Q: The target is a LuxR family transcriptional regulator from Nocardiaceae, with this sequence: MTTTTRRRPDQDGSATVRTDGHTDSTTYQRPSLTVREIEVLISWFRCDSKPAVAASMFLSLGTVNTHLTRIRQKYAAVGRPAPTKASLVARALQDGLIDIDEL

The starting binder is this nanobody: QVQLQESGGGLVQAGGSLRLSCTASGRTSSIKYMGWFRQAPGKDREFVAAIIWRVGSTDNAGSVKGRFTISRDNAKNTVYLQMNSLKPEDTAVYYCAAKDDIPGNSVDQYTYWGQGTQVTVSS

Folding the sequences together gives this model.
Amino acid sequence: MTTTTRRRPDQDGSATVRTDGHTDSTTYQRPSLTVREIEVLISWFRCDSKPAVAASMFLSLGTVNTHLTRIRQKYAAVGRPAPTKASLVARALQDGLIDIDEL
Amino acid sequence: QVQLQESGGGLVQAGGSLRLSCTASGRTSSIKYMGWFRQAPGKDREFVAAIIWRVGSTDNAGSVKGRFTISRDNAKNTVYLQMNSLKPEDTAVYYCAAKDDIPGNSVDQYTYWGQGTQVTVSS
Repeated sequence: MTTTTRRRPDQDGSATVRTDGHTDSTTYQRPSLTVREIEVLISWFRCDSKPAVAASMFLSLGTVNTHLTRIRQKYAAVGRPAPTKASLVARALQDGLIDIDEL
Repeated sequence: QVQLQESGGGLVQAGGSLRLSCTASGRTSSIKYMGWFRQAPGKDREFVAAIIWRVGSTDNAGSVKGRFTISRDNAKNTVYLQMNSLKPEDTAVYYCAAKDDIPGNSVDQYTYWGQGTQVTVSS
């Protein structure tokens, strides 16, 4: 498909940071993740189970699942689906949410 | 270590605006999350707003209902809190805080703290 990835105007960090003459040949369209979604995502990478995420964040298991579903939906909406934990890790690395040394 | 220095506090009339600044120095590359807390006399320190440094995602406490905006300037290692439509109940000492790990808004999750800046909103 020739449809170009579009910068999300409401994602102030992704579009603004990349316009100062620092051209990146691989620019990923970032989903509009909330702070809470990012917190859940990073906790998910560090835990062996969703109940462990829930315990560490003082959330219900249902709430953890809801956030992870929304995160995956948002990635799919920008053409970067992430159906597995491994693909979510890859997306987070691409977007600079984590560094490889942090895993 | 990381040092945080707030500025921009002061006295302002209700309905007015202030902009607080917080500049980070030291080992700032470890900072992942910066935010603002406030403490009114006789009350616990409460979350106001935060920003995830790398991506710019923000969170605000419900009590500041679109009146306060947190933003950042990565080149200056600085976060700002733009406070509009100020009310007497916004009177507090405002603290800048930072974390080098996963975001959260509980006071005990923040590793670095500034000394605080007084904001006073007169009727």

A: The structures and outcomes that follow are all computed predictions, and none has been tested in an experiment.

Q: With each chain numbered sequentially, the first round mutates the binder's CDR1. How does Y33R alter the way it recognises the target?

A: Predicted recognition improves greatly. The tyrosine rests against the target's V35, whereas the arginine forms a salt bridge with the target's E39. Pairing with that acidic side chain is probably worth more than the hydrophobic contact it replaces. This variant becomes the parent sequence, on which further mutations are made.

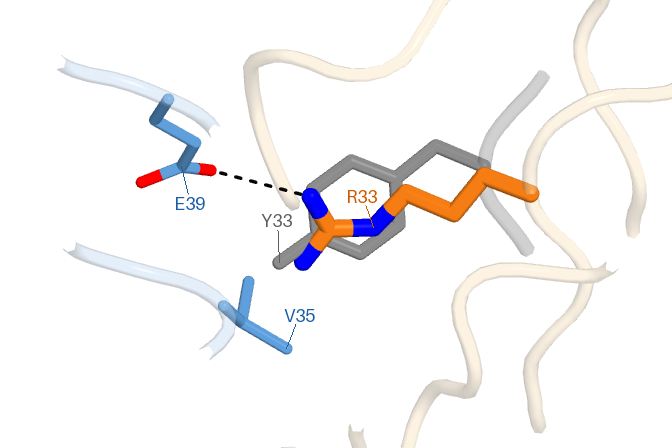
Y33R beside target residues V35 and E39, with the old side chain in gray, the new one in orange and the target's residues in blue. The close-ups each come from a single predicted structure, whose polar contacts are dashed; some don't hold up in repeat predictions, and the text doesn't count them.

Q: Weaker or stronger: the binder with T58D and I102L?

A: Weaker, in the prediction. In CDR2, position 58 only grazes the target's V35 as either threonine or aspartate. In CDR3, I102 lies against the target's I38, while leucine meets I42 instead. This round cannot separate the two effects, and neither mutation is kept.

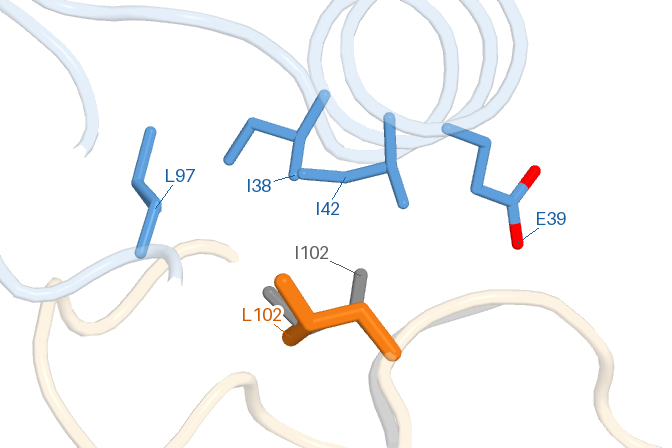
I102L with target residues I38, E39, I42 and L97.

Q: Do S29F and N105G together weaken or strengthen binding to the target?

A: They strengthen predicted binding. Position 29 in CDR1 has no lasting contact with the target before or after. N105 in CDR3 has none either, and the glycine only brushes the target's E39. The binder's K32 also loses a salt bridge to the target's D99, so the contacts do not explain the gain. Both mutations enter the parent sequence, with their separate contributions unknown.

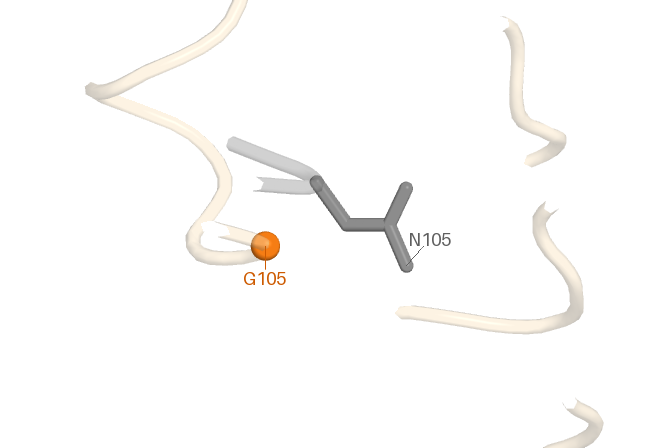
N105G, with no target residue near enough to be drawn.

Q: Consider S57W with G104Y. Does the pair raise, lower, or preserve binding?

A: It lowers modelled binding sharply. In the parent sequence, S57 in CDR2 hydrogen-bonds to the backbone of the target's L33, and the backbone of G104 in CDR3 bonds to the target's E39. In place of these bonds, the tryptophan spreads over target residues R30, P31, L33, I38, D95 and L97, and the tyrosine leans on the target's R46.

The binder also shifts: its I52, V55 and D59 pick up contacts with the target's I38, G96 and T34 respectively, while its I102 leaves I38. One or both bulky rings may force a poorer fit, despite the wider contact. Both are dropped.

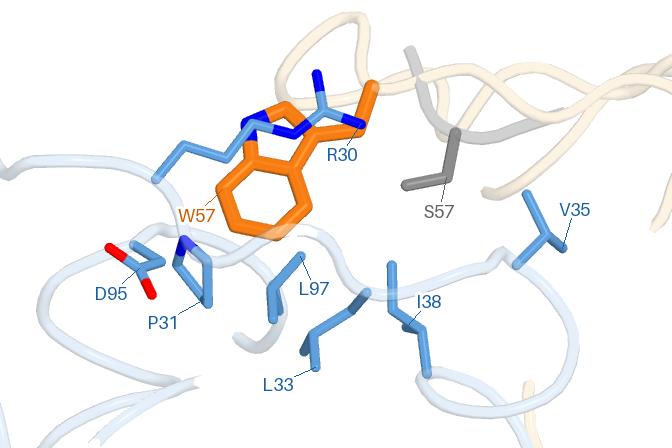
S57W with target residues R30, P31, L33, V35, I38, D95 and L97.

Q: Does T58S hurt the nanobody's binding?

A: No, predicted binding is essentially unchanged. Serine skims the target's V35 just as threonine does, which suggests that the missing methyl group contributes little. The parent sequence keeps T58.

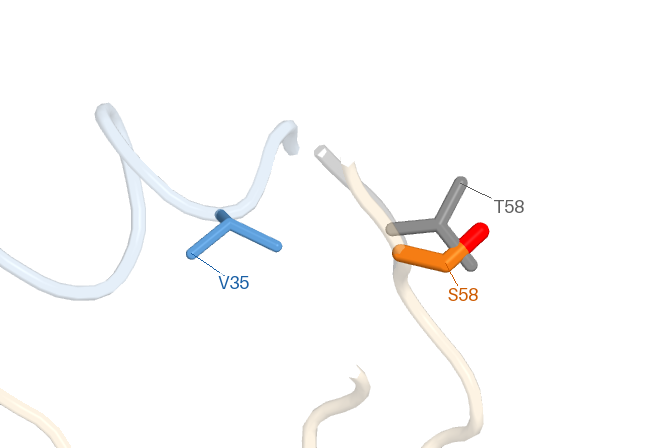
T58S with target residue V35.

Q: How does P103K alter the way the binder recognises the target?

A: Computed recognition becomes much worse. The CDR3 proline sits against the target's I42, whereas lysine lies along the target's E39 without forming a salt bridge. The binder's R72 also ends up near the target's R30, another positive charge. Proline probably supplies both a compact hydrophobic contact and a restraint on the loop's shape, and it stays.

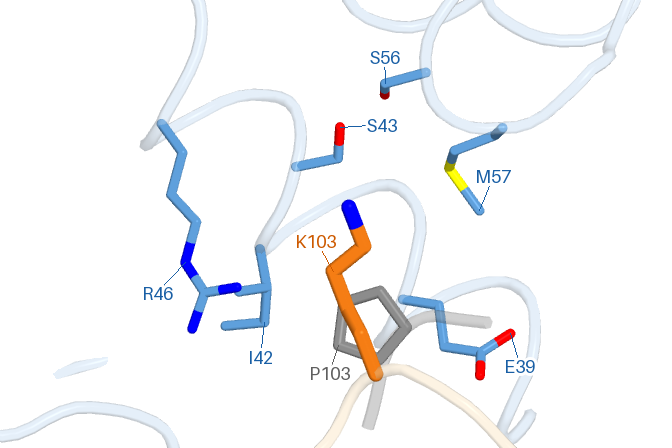
P103K with target residues E39, I42, S43, R46, S56 and M57.

Q: Weaker or stronger: the binder with P103S?

A: Much weaker, by prediction. Serine makes only glancing contact with the target's E39, I42 and R46, where proline presses on I42. The binder's I102 also loses its contact with I42, and its R54 loses a hydrogen bond to the backbone of the target's G96. These wider losses suggest that proline helps seat the rest of the interface. The parent sequence is unchanged.

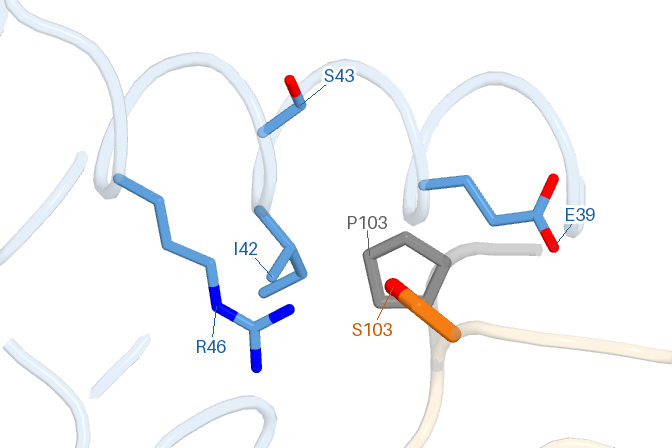
P103S with target residues E39, I42, S43 and R46.

Q: Does R33Y weaken or strengthen binding to the target?

A: It greatly weakens predicted binding. Restoring tyrosine removes the arginine that pairs with the target's E39. The variant cannot be placed reliably on the target, so its new contacts are unknown, but the result agrees with the first round. R33 stays.

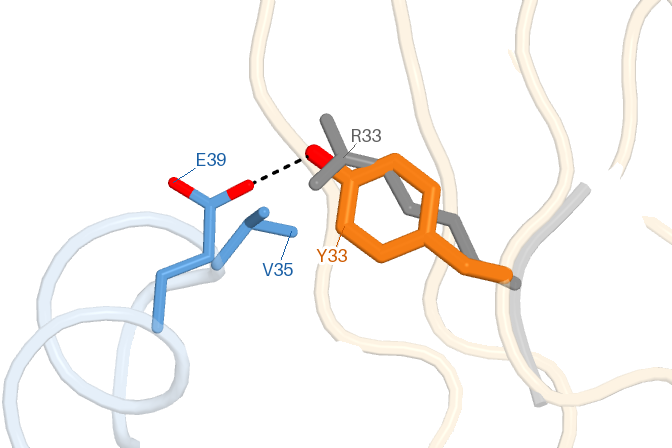
R33Y with target residues V35 and E39.

Q: Consider S57F with P103G. Do they raise, lower, or preserve binding?

A: They lower expected binding by a wide margin. They remove the serine that bonds to the backbone of the target's L33 and the proline that rests on the target's I42, and no dependable binding arrangement emerges. The other substitutions at 103 make the loss of proline a plausible cause, though phenylalanine may contribute. Neither is carried forward.

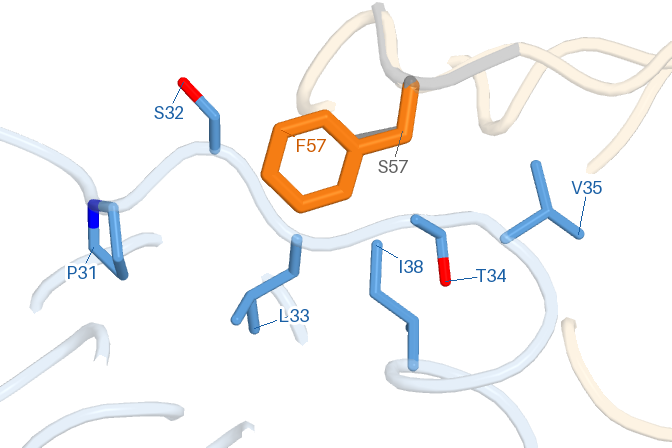
S57F, with the variant laid onto the earlier design's pose, beside target residues P31, S32, L33, T34, V35 and I38.

Q: Does S57V hurt the nanobody's binding?

A: No, it helps in the prediction. Valine gives up serine's hydrogen bond to the target's L33 backbone and nestles against the target's T34, V35 and I38. The binder's I52 gains contact with I38 as its I102 loses it. A small, branched hydrophobic side chain seems to suit this largely nonpolar patch well enough to outweigh the lost bond. S57V joins the parent sequence.

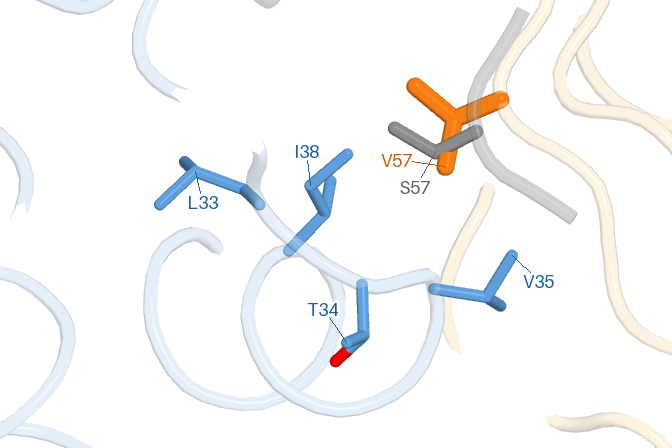
S57V with target residues L33, T34, V35 and I38.

Q: How does D59K alter recognition of the target?

A: Modelled recognition worsens greatly. The CDR2 aspartate lies against the target's V35. With lysine, the binder shifts, and position 59 instead contacts the target's D99 and E102, forming a salt bridge with D99. The reversed charge may draw the binder toward this acidic patch at the expense of its overall fit. D59 is retained.

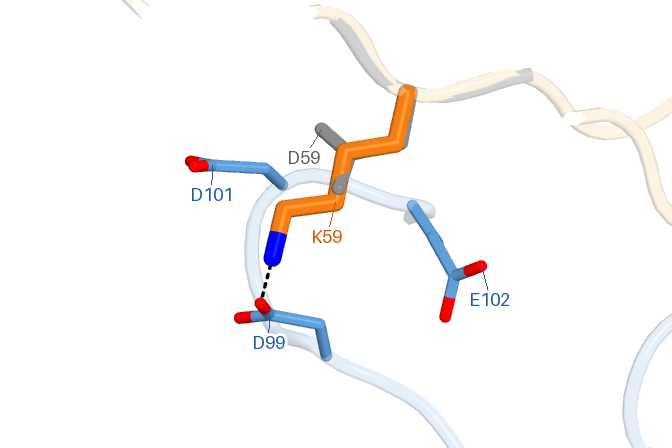
D59K, with the old binder laid onto the new pose, beside target residues D99, D101 and E102.

Q: Weaker or stronger: the binder with I102L alone?

A: Weaker, as computed. Isoleucine here contacts the target's I42, while leucine reaches both I38 and I42, and the binder's P103 gains contact with the target's R46. Those contacts do not account for the decline, although isoleucine's branching near the backbone may suit the loop better. Leucine could therefore also have contributed to the second round's result. I102 stays.

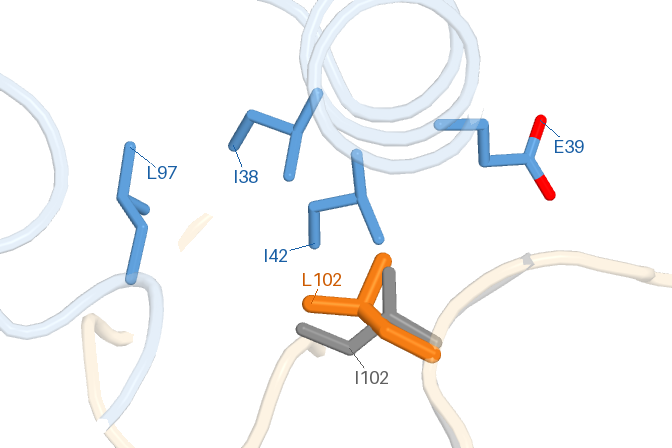
I102L with target residues I38, E39, I42 and L97.

Q: Does I52L weaken or strengthen binding to the target?

A: Neither; predicted binding is steady. Both side chains at this CDR2 position sit against the target's V35 and I38, so hydrophobic character may matter more here than exact branching. The parent sequence keeps I52.

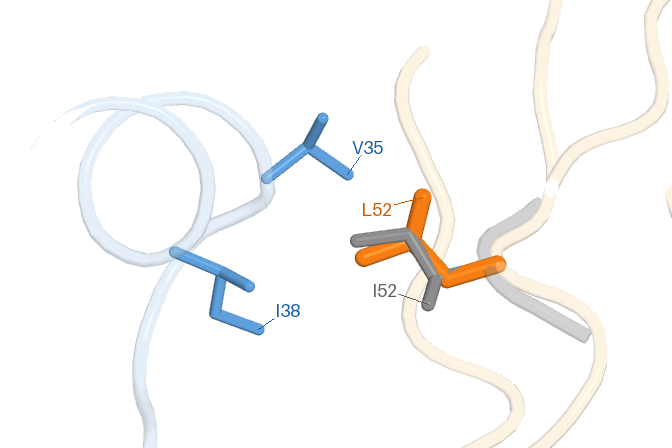
I52L with target residues V35 and I38.

Q: Consider R33D. Does it raise, lower, or preserve binding?

A: It lowers predicted binding steeply. The salt bridge to the target's E39 gives way to two negative charges close together, which probably repel. The binder's I102 gains contact with E39, but its P103 loses contact with that residue and its G104 loses the backbone hydrogen bond to it. The mutation is discarded.

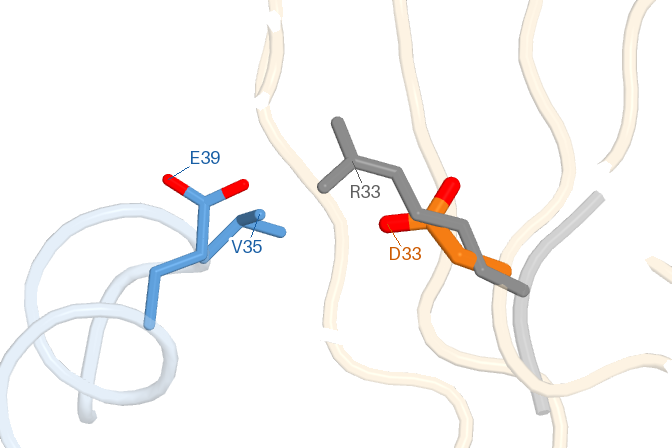
R33D with target residues V35 and E39.

Q: Does I31T hurt the nanobody's binding?

A: No, modelled binding is about the same. Neither isoleucine nor threonine at this CDR1 position touches the target consistently, which may be why the added polarity matters little. I31 remains.

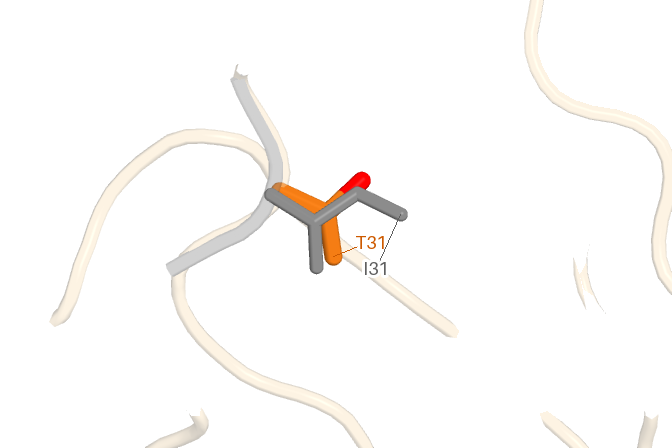
I31T, with no target residue near enough to be drawn.

Q: How do R33Y and T58S together alter recognition of the target?

A: Predicted recognition is far worse. Tyrosine lies against the target's V35 and E39 but cannot replace arginine's salt bridge, while position 58 still only grazes V35. The binder shifts, and its R54 gains a salt bridge to the target's E102, but its P103 and G104 lose their hold on E39. On an earlier parent sequence, T58S alone is neutral and R33Y alone is very damaging, so R33Y is the likely cause. Neither is kept.

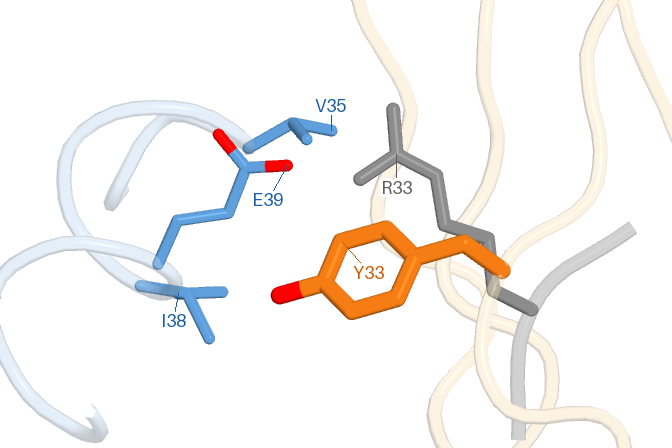
R33Y with target residues V35, I38 and E39.

Q: Which design comes out best overall?

A: The one carrying S29F, Y33R, S57V and N105G. It is predicted to bind far better than the starting nanobody, and its interface is modelled with confidence. Its sequence is: QVQLQESGGGLVQAGGSLRLSCTASGRTFSIKRMGWFRQAPGKDREFVAAIIWRVGVTDNAGSVKGRFTISRDNAKNTVYLQMNSLKPEDTAVYYCAAKDDIPGGSVDQYTYWGQGTQVTVSS

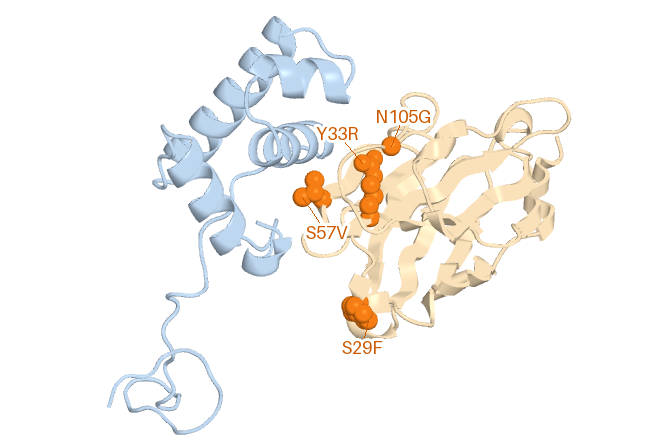
The whole final complex, with the target in pale blue, the binder in pale orange and the side chains that differ from the start as orange spheres.

Q: What does this target want from a binder?

A: The predictions favor a binder organised around the target's E39, with arginine at binder position 33 pairing with it, proline at 103 resting on it and on the target's I42, and the backbone of G104 hydrogen-bonding to it. The target's helical residues V35, I38 and I42 are best met by aliphatic side chains: valine at 57, isoleucine or leucine at 52, and isoleucine rather than leucine at 102.

Around this core, the binder's K32, R54 and D101 pair with the target's E102, D99 and R46 respectively, and its V55 touches the target's L97, though no round varies these positions.

The predictions disfavor tyrosine or aspartate at 33, lysine at 59 and replacement of the proline at 103. Large aromatics at 57 and 104 are suspect too, although they appear only in paired mutations. Added contacts are no guarantee of improvement: the variants that gain them while shifting the binder's position all have much weaker predicted binding.